The target was a C-type lysozyme inhibitor domain-containing protein from Rhodobacterales.

Target sequence: MCRLILTLIFLTTPLGATPVDGVYDGFDCTAPVSDQRVMIQGDQLIYYESSCRLTDPQTVEGWEGATLYWANCRGEGQDWRERTLLMTRMGGDLIVIGDGWAERYAPCLNQQQGAD

The binder was a 126-residue nanobody, numbered here sequentially along its chain.

Starting sequence: QVQLQESGGGLVQAGGSLRLSCAASGGNPRLFYMAWFRQAPGKAREFAAGIGRRGDRTDYEDSVKGRFTISRDNAKNTMYLQMNSLKPEDTAVYYCAANNHPGFTGRKNENKYAYWGKGTQVTVSS

In silico complex, binder last:
Amino acid sequence: MCRLILTLIFLTTPLGATPVDGVYDGFDCTAPVSDQRVMIQGDQLIYYESSCRLTDPQTVEGWEGATLYWANCRGEGQDWRERTLLMTRMGGDLIVIGDGWAERYAPCLNQQQGAD
Amino acid sequence: QVQLQESGGGLVQAGGSLRLSCAASGGNPRLFYMAWFRQAPGKAREFAAGIGRRGDRTDYEDSVKGRFTISRDNAKNTMYLQMNSLKPEDTAVYYCAANNHPGFTGRKNENKYAYWGKGTQVTVSS
Repeated sequence: MCRLILTLIFLTTPLGATPVDGVYDGFDCTAPVSDQRVMIQGDQLIYYESSCRLTDPQTVEGWEGATLYWANCRGEGQDWRERTLLMTRMGGDLIVIGDGWAERYAPCLNQQQGAD
Repeated sequence: QVQLQESGGGLVQAGGSLRLSCAASGGNPRLFYMAWFRQAPGKAREFAAGIGRRGDRTDYEDSVKGRFTISRDNAKNTMYLQMNSLKPEDTAVYYCAANNHPGFTGRKNENKYAYWGKGTQVTVSS
């Protein structure tokens, strides 16, 4: 079956370093409103005041669950582009690293209910 | 790169008012969260007030809540601190600080801020 060879080319898309979709928070997942809430939806990294389209994924050898992206971001009338490293595993914290900063967000299991 | 400059400090009688300004310059002003810290003589520098880019999310230390109002004017790349009902305990050097990260956490932790001004002295006398 020649299609199995083409499926191996697909491995660049489902790399194990890709963040798990979900809602995360750096403060308190039980709070009804949090400006430290972060959502991952496919190639979208969504902050309170801005959102980023994640492109050009690169796995980081020796860092399981880590993927380096270009983040193409927009918020409050500004556009910017920055390198962004995302690391997480199913059920674990989301770790986000940018130029000169790092943040940790806890997964919010209760946010899976409702209109999301 | 980004430079922050405070102004508006000075000497004022207790019960009086001052308005501090923090002007940002140098490069693209993508300052998502901005804050005022203050350092009283002989004390550690402490968070006083902070504001997100929209200006509708503000944080205040309990000792200043209701007396201080933080605001910002993004067209001028400037943050303000309106200080009313000033007390001698408000005497400090006031520092402007900012971060360029949209999902910034630990907003009261001075070690998480990337940019700092040189400070402006506020002195409140009896």

The target site combined aromatic residues (Tyr47, Tyr48, Trp80, Trp101, Tyr105) with acidic ones (Asp35, Glu49, Glu76, Glu82, Glu103), spread over strands and loops. In the starting design, CDR1 lay against target Gln78 and Trp80, CDR2 around Tyr48, Glu49 and Glu76, and CDR3 across the surface from Asp35 to Tyr105. No binding was measured, and every structure and outcome described here was computed. Each candidate carried substitutions in the current lead, initially the starting design, and was compared with it.

With P102Y/T105E, the binder was predicted to grip the target more loosely than the starting design. In CDR3, Pro102 had rested on target Tyr47, and Thr105 had hydrogen-bonded to target Glu103. The candidate could not be placed reliably, so its contacts were unknown. A bulky ring at 102 or a negative charge beside target Glu103 could each have been responsible.

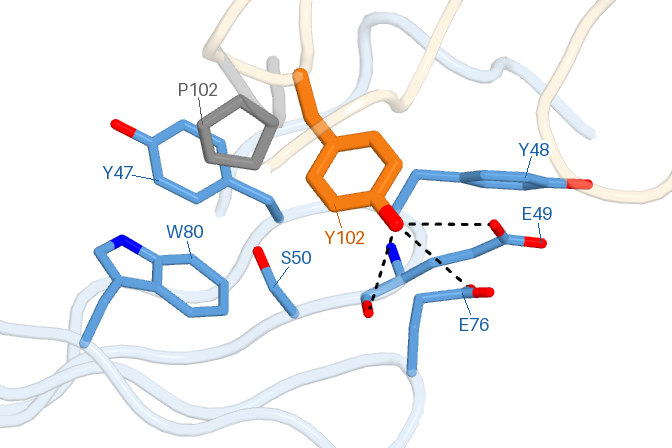
P102Y near target Tyr47, Tyr48 and Trp80, with the old side chain in gray, the new one in orange and target residues in blue. The close-ups each come from a single predicted structure, whose polar contacts are dashed; the text follows the consensus of the predictions, so the two can differ.

The computed effect of H101S was a large improvement in binding. His101 in CDR3 had contacted target Tyr47, Trp101 and Glu103 and hydrogen-bonded to Tyr105. Serine kept the Trp101 and Glu103 contacts and hydrogen-bonded to Glu103 instead. Binder Phe32 also reached target Glu49, although backbone hydrogen bonds from CDR1 and CDR2 were lost. A small hydroxyl side chain probably fitted beside the target carboxylate better than an imidazole ring. This candidate became the current lead.

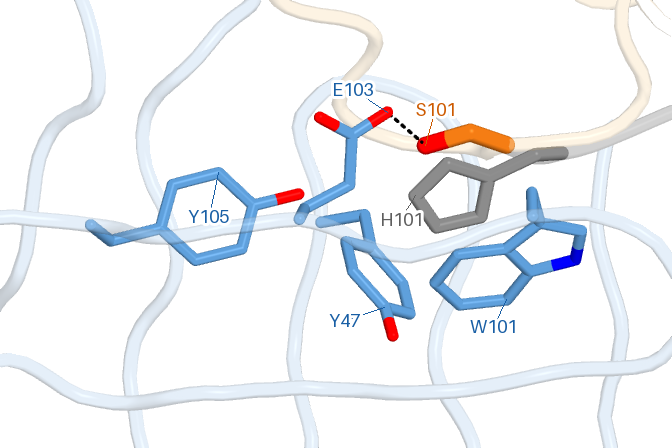
H101S with target Tyr47, Trp101, Glu103 and Tyr105.

The N100I candidate was expected to bind about as well as the current lead and was not retained. Asn100 in CDR3 had only grazed target Trp101, whereas isoleucine settled against Gly100 and Trp101. Binder Arg30 gained a salt bridge to target Glu82, but the backbone hydrogen bond from binder Gly103 to target Tyr105 disappeared. Gains and losses may have cancelled.

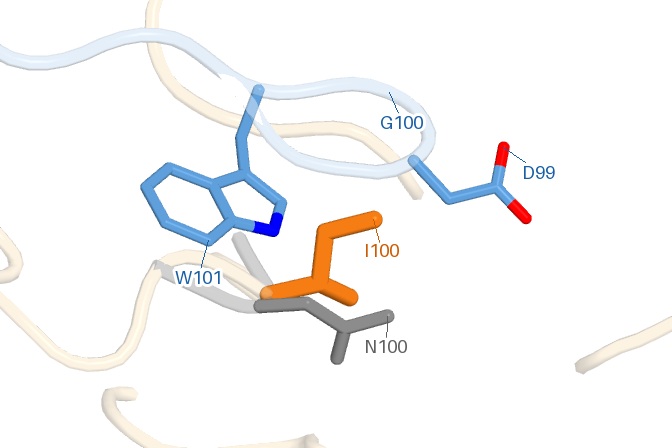
N100I with target Asp99, Gly100 and Trp101.

Once G103Q was made, the modelled grip on the target was far looser. Gly103 in CDR3 had offered only its backbone hydrogen bond to target Tyr105. Glutamine kept this, contacted target Asp35, Gln36 and Tyr47, and hydrogen-bonded to the backbone of Gln36, Arg37 and Tyr48. The richer contacts did not explain the loss, although fitting a long polar side chain here may have carried a cost in strain or desolvation.

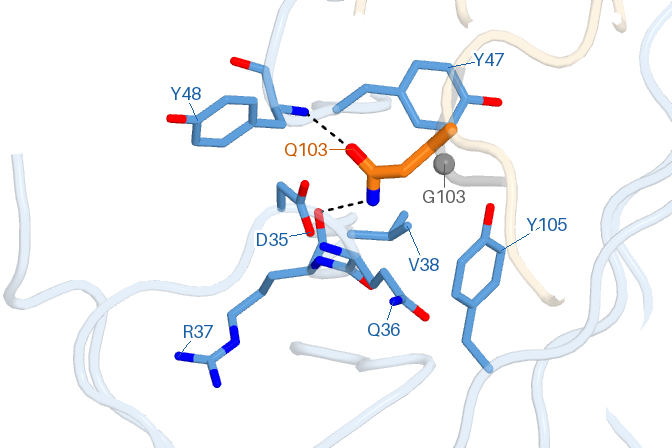
G103Q with target Asp35, Gln36, Arg37, Tyr47, Tyr48 and Tyr105.

R54Y/K112R reduced predicted binding. Arg54 in CDR2 had lain against target Tyr48 and Glu49 and formed a salt bridge with Glu76. Tyrosine contacted both glutamates and hydrogen-bonded to the Glu76 backbone, but lost the charge pairing and the Tyr48 contact. In CDR3, Arg112 preserved the lysine's salt bridge to target Glu103 and added a hydrogen bond to the Ala102 backbone. The lost charge at 54 seemed the likelier cause, though neither substitution was tested alone.

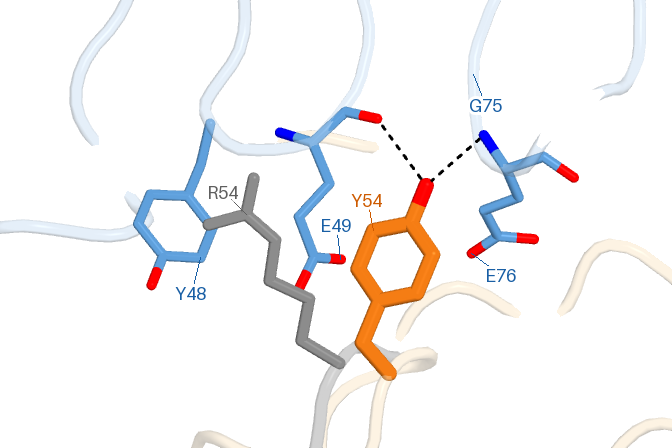
R54Y with target Tyr48, Glu49 and Glu76.

The G103A/F104L candidate was expected to bind more tightly than the current lead. Alanine kept the backbone hydrogen bond to target Tyr105 and added close contact with Gln36, Tyr47 and Tyr105. Leu104, like the phenylalanine before it, only skimmed target Gln36 and Glu103. Elsewhere, binder Arg30 paired with target Glu82, and binder Arg54 gained hydrogen bonds to target Tyr48 and Glu49. The contacts suggested that the new methyl group filled a small space between the tyrosines, but the gain belonged to the pair. Both substitutions were carried forward in the new lead.

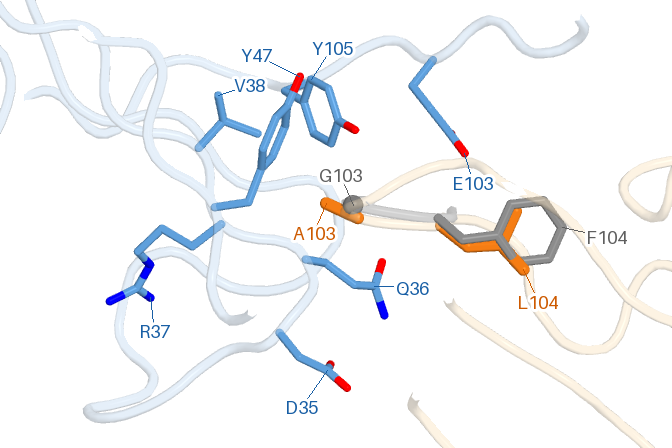
G103A/F104L with target Gln36, Tyr47, Glu103 and Tyr105.

With P102S/R107S, the binder was predicted to hold the target much more weakly than the current lead. Pro102 had sat against target Tyr47 and Trp101, while Arg107, also in CDR3, had contacted Gln36 and engaged Asp35 through a salt bridge and a hydrogen bond to its backbone. No dependable model of the complex emerged. The serines removed both a rigid nonpolar ring and a positive charge, and either loss may have mattered.

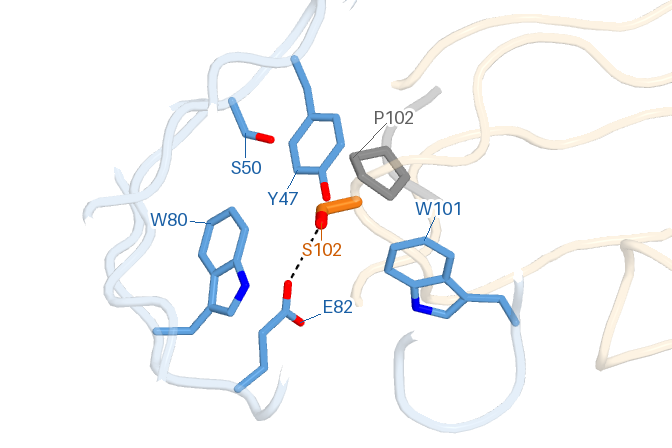
P102S with target Tyr47, Trp80 and Trp101.

R57I/A103G lowered computed binding. Arg57 in CDR2 had contacted target Asp35 and Tyr48, and isoleucine retained only Asp35. Glycine at 103 kept its backbone hydrogen bond but gave up the alanine's packing against target Gln36, Tyr47 and Tyr105. This was consistent with a useful role for the methyl group, although the accompanying substitution prevented a clean assignment.

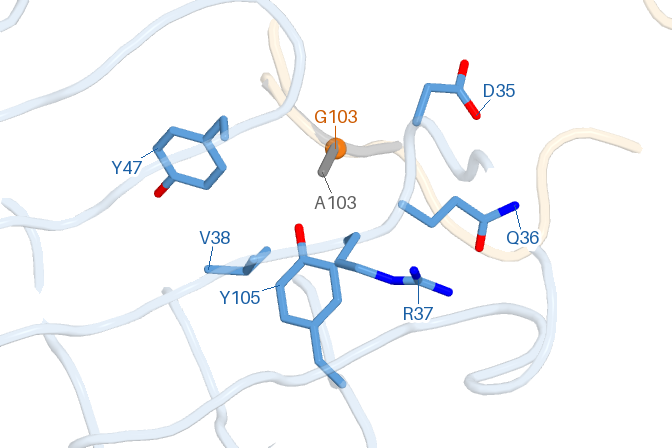
A103G with target Gln36, Tyr47 and Tyr105.

The N100E candidate was expected to match the current lead, which stayed in place. Glutamate brushed target Asp99 as well as Trp101, and binder Arg30 lost contact with target Gln78. With asparagine, isoleucine and glutamate all tolerated, position 100 appeared to be peripheral to the interface.

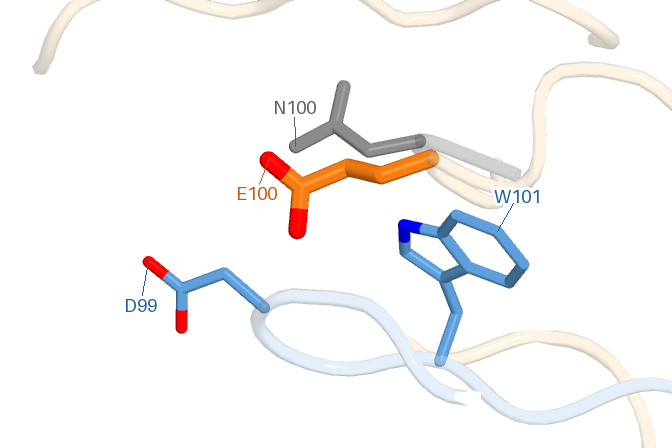
N100E with target Asp99 and Trp101.

Once P102V was made, the predicted grip loosened sharply. Valine contacted target Tyr47 and Trp101 just as proline had, and the only loss was between binder Arg30 and target Gln78, so the contacts did not account for the size of the effect. Proline restricts the backbone and may have held CDR3 in a shape suited to the site, which another nonpolar residue could not reproduce.

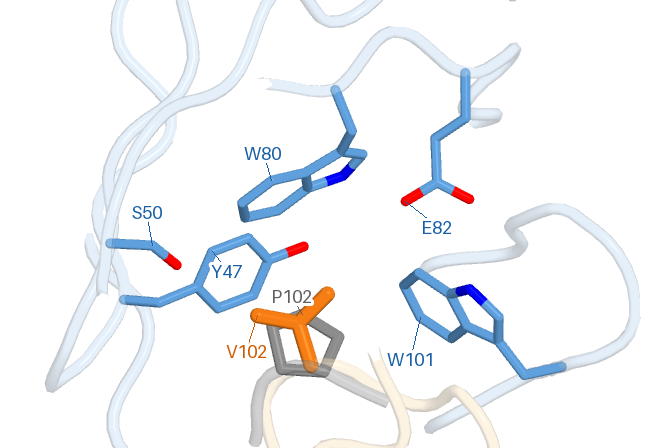
P102V with target Tyr47, Trp80 and Trp101.

R30Y/P102F greatly reduced modelled binding. Arg30 in CDR1 had lain along target Gln78 and Trp80 and formed a salt bridge with Glu82, which tyrosine could not do. The candidate's position on the target was too uncertain to assign new contacts. Given the valine result, losing Pro102 was a plausible cause in itself, leaving the effect of R30Y unresolved.

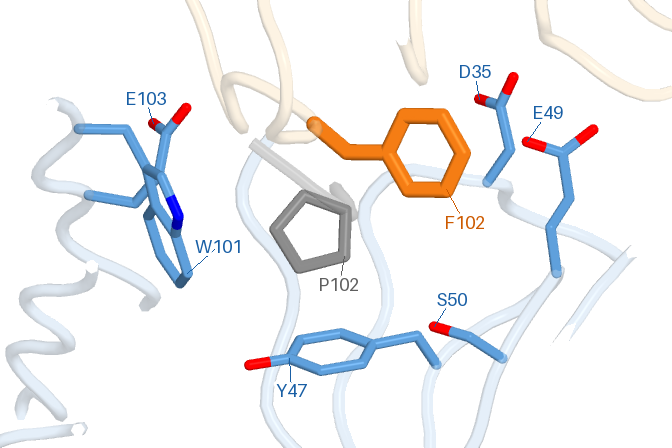
P102F, laid onto the earlier design's pose, with target Tyr47, Trp101 and Glu103.

The R57I/N100E candidate was expected to bind about as tightly as the current lead and was not adopted. Ile57 this time kept the arginine's contacts with target Asp35 and Tyr48, and Glu100 again stayed at the margin. Binder Arg30 lost target Gln78 and Glu82, and binder Arg54 lost its packing against target Glu76. Because N100E alone had been neutral, R57I appeared tolerated, pointing to A103G as the likelier cause of the decline with R57I/A103G.

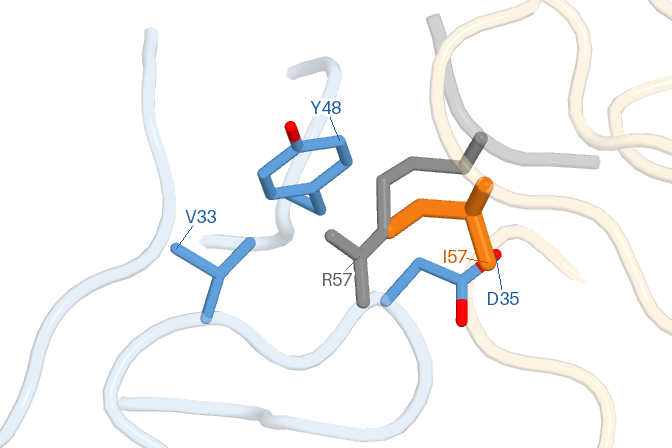
R57I with target Val33, Asp35 and Tyr48.

With P29I/R107N, the binder was predicted to grip the target far more loosely. Pro29 in CDR1 had made only glancing contact with target Gln78, whereas Arg107 had been charge-paired with target Asp35. The bound arrangement could not be determined. The shorter, neutral asparagine could not supply that salt bridge, making position 107 a reasonable suspect, but the proline may also have shaped CDR1.

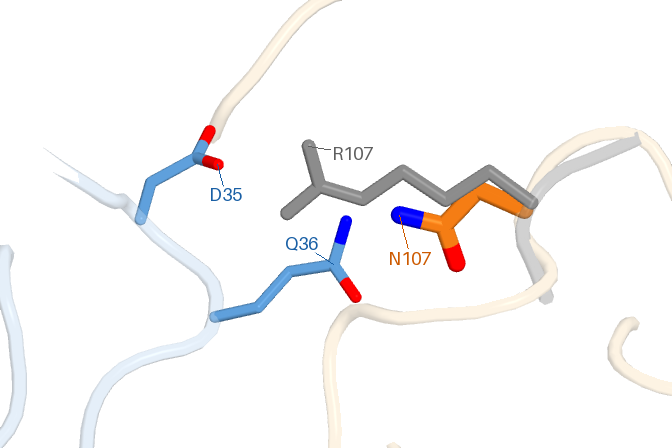
R107N, laid onto the earlier design's pose, with target Asp35 and Gln36.

The computed effect of A103Q was a large loss of binding. Glutamine again reached target Asp35 and hydrogen-bonded to the backbone of Gln36, Arg37 and Tyr48, but it lacked the alanine's packing against Tyr105. Binder Thr105 also lost its packing against target Glu103. Glutamine had now fared poorly in place of both glycine and alanine, suggesting that this space suited a small side chain despite the hydrogen bonds available to a larger one.

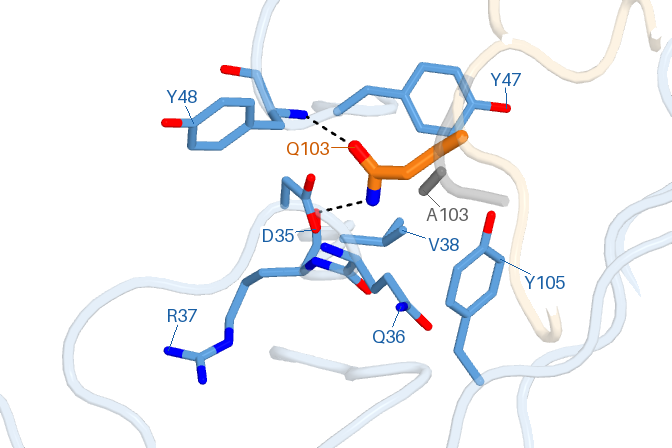
A103Q with target Asp35, Gln36, Arg37, Tyr47, Tyr48 and Tyr105.

The F32M candidate was expected to bind as well as the current lead and did not replace it. Phe32 in CDR1 had contacted target Ser50 and Trp80, and methionine kept only Trp80. A flexible hydrophobic side chain apparently covered the indole adequately.

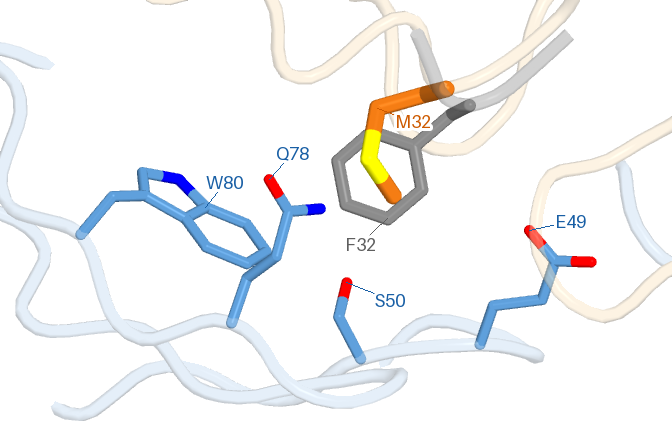
F32M with target Ser50 and Trp80.

Once R54Q/T105I was made, the modelled grip became much weaker. Gln54 still touched target Glu76 but lost the arginine's salt bridge and its contacts with Tyr48 and Glu49. Ile105 preserved the threonine's packing and backbone hydrogen bond and added contact with target Gln36, but had no hydroxyl to offer target Glu103. Hydrogen bonds from binder Ser101 to target Glu103 and from binder Asp56 to target Tyr48 also vanished. Polar interactions thus eroded at both acidic patches, and the two substitutions could not be separated.

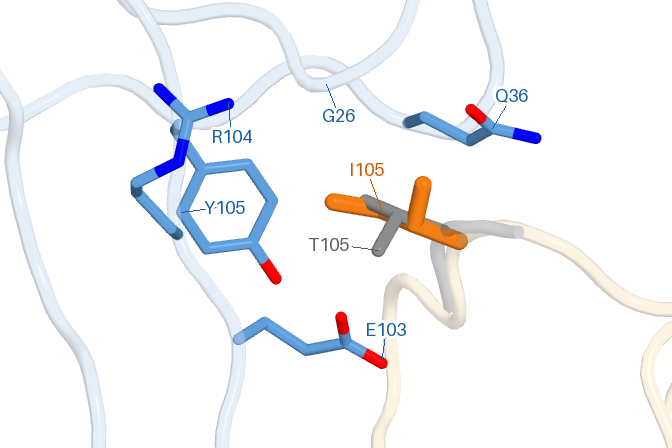
T105I with target Gly26, Gln36, Glu103 and Tyr105.

The best design overall was H101S/G103A/F104L. Its interface was modelled with confidence, and it was predicted to bind far better than the starting design.

Final sequence: QVQLQESGGGLVQAGGSLRLSCAASGGNPRLFYMAWFRQAPGKAREFAAGIGRRGDRTDYEDSVKGRFTISRDNAKNTMYLQMNSLKPEDTAVYYCAANNSPALTGRKNENKYAYWGKGTQVTVSS

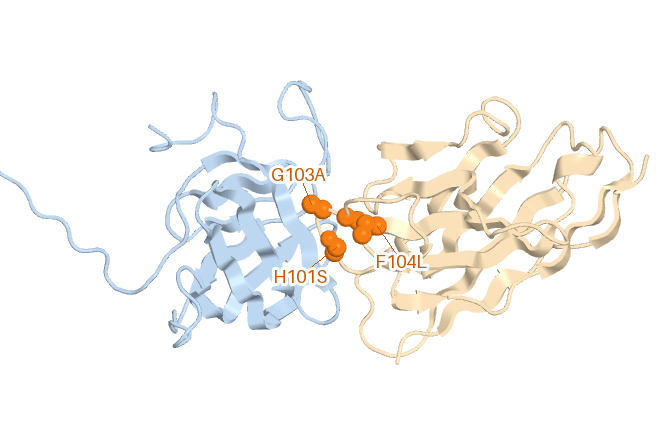
The final complex, with the target in pale blue, the binder in pale orange and side chains that differ from the start as orange spheres.

Taken together, the predictions favored a compact CDR3 segment against the target's aromatic residues. This comprised a small hydroxyl side chain at binder position 101 for target Glu103, proline at 102 against target Tyr47 and Trp101, and alanine at 103 between target Tyr47 and Tyr105. Around this core, they favored complementing the target's acidic residues, with binder Arg54 facing Glu76, Arg107 facing Asp35 and the Thr105 hydroxyl facing Glu103, although these positions were only varied in paired substitutions. Binder Lys112 and Arg30 supplied further salt bridges whose individual value was not established. Position 32 accepted either hydrophobic side chain tried against target Trp80, and positions 57 and 100 appeared permissive. The predictions argued against replacing Pro102, placing glutamine at 103, restoring histidine at 101 or removing the positive charges at 54 and 107, and they showed that added contacts alone did not ensure tighter computed binding.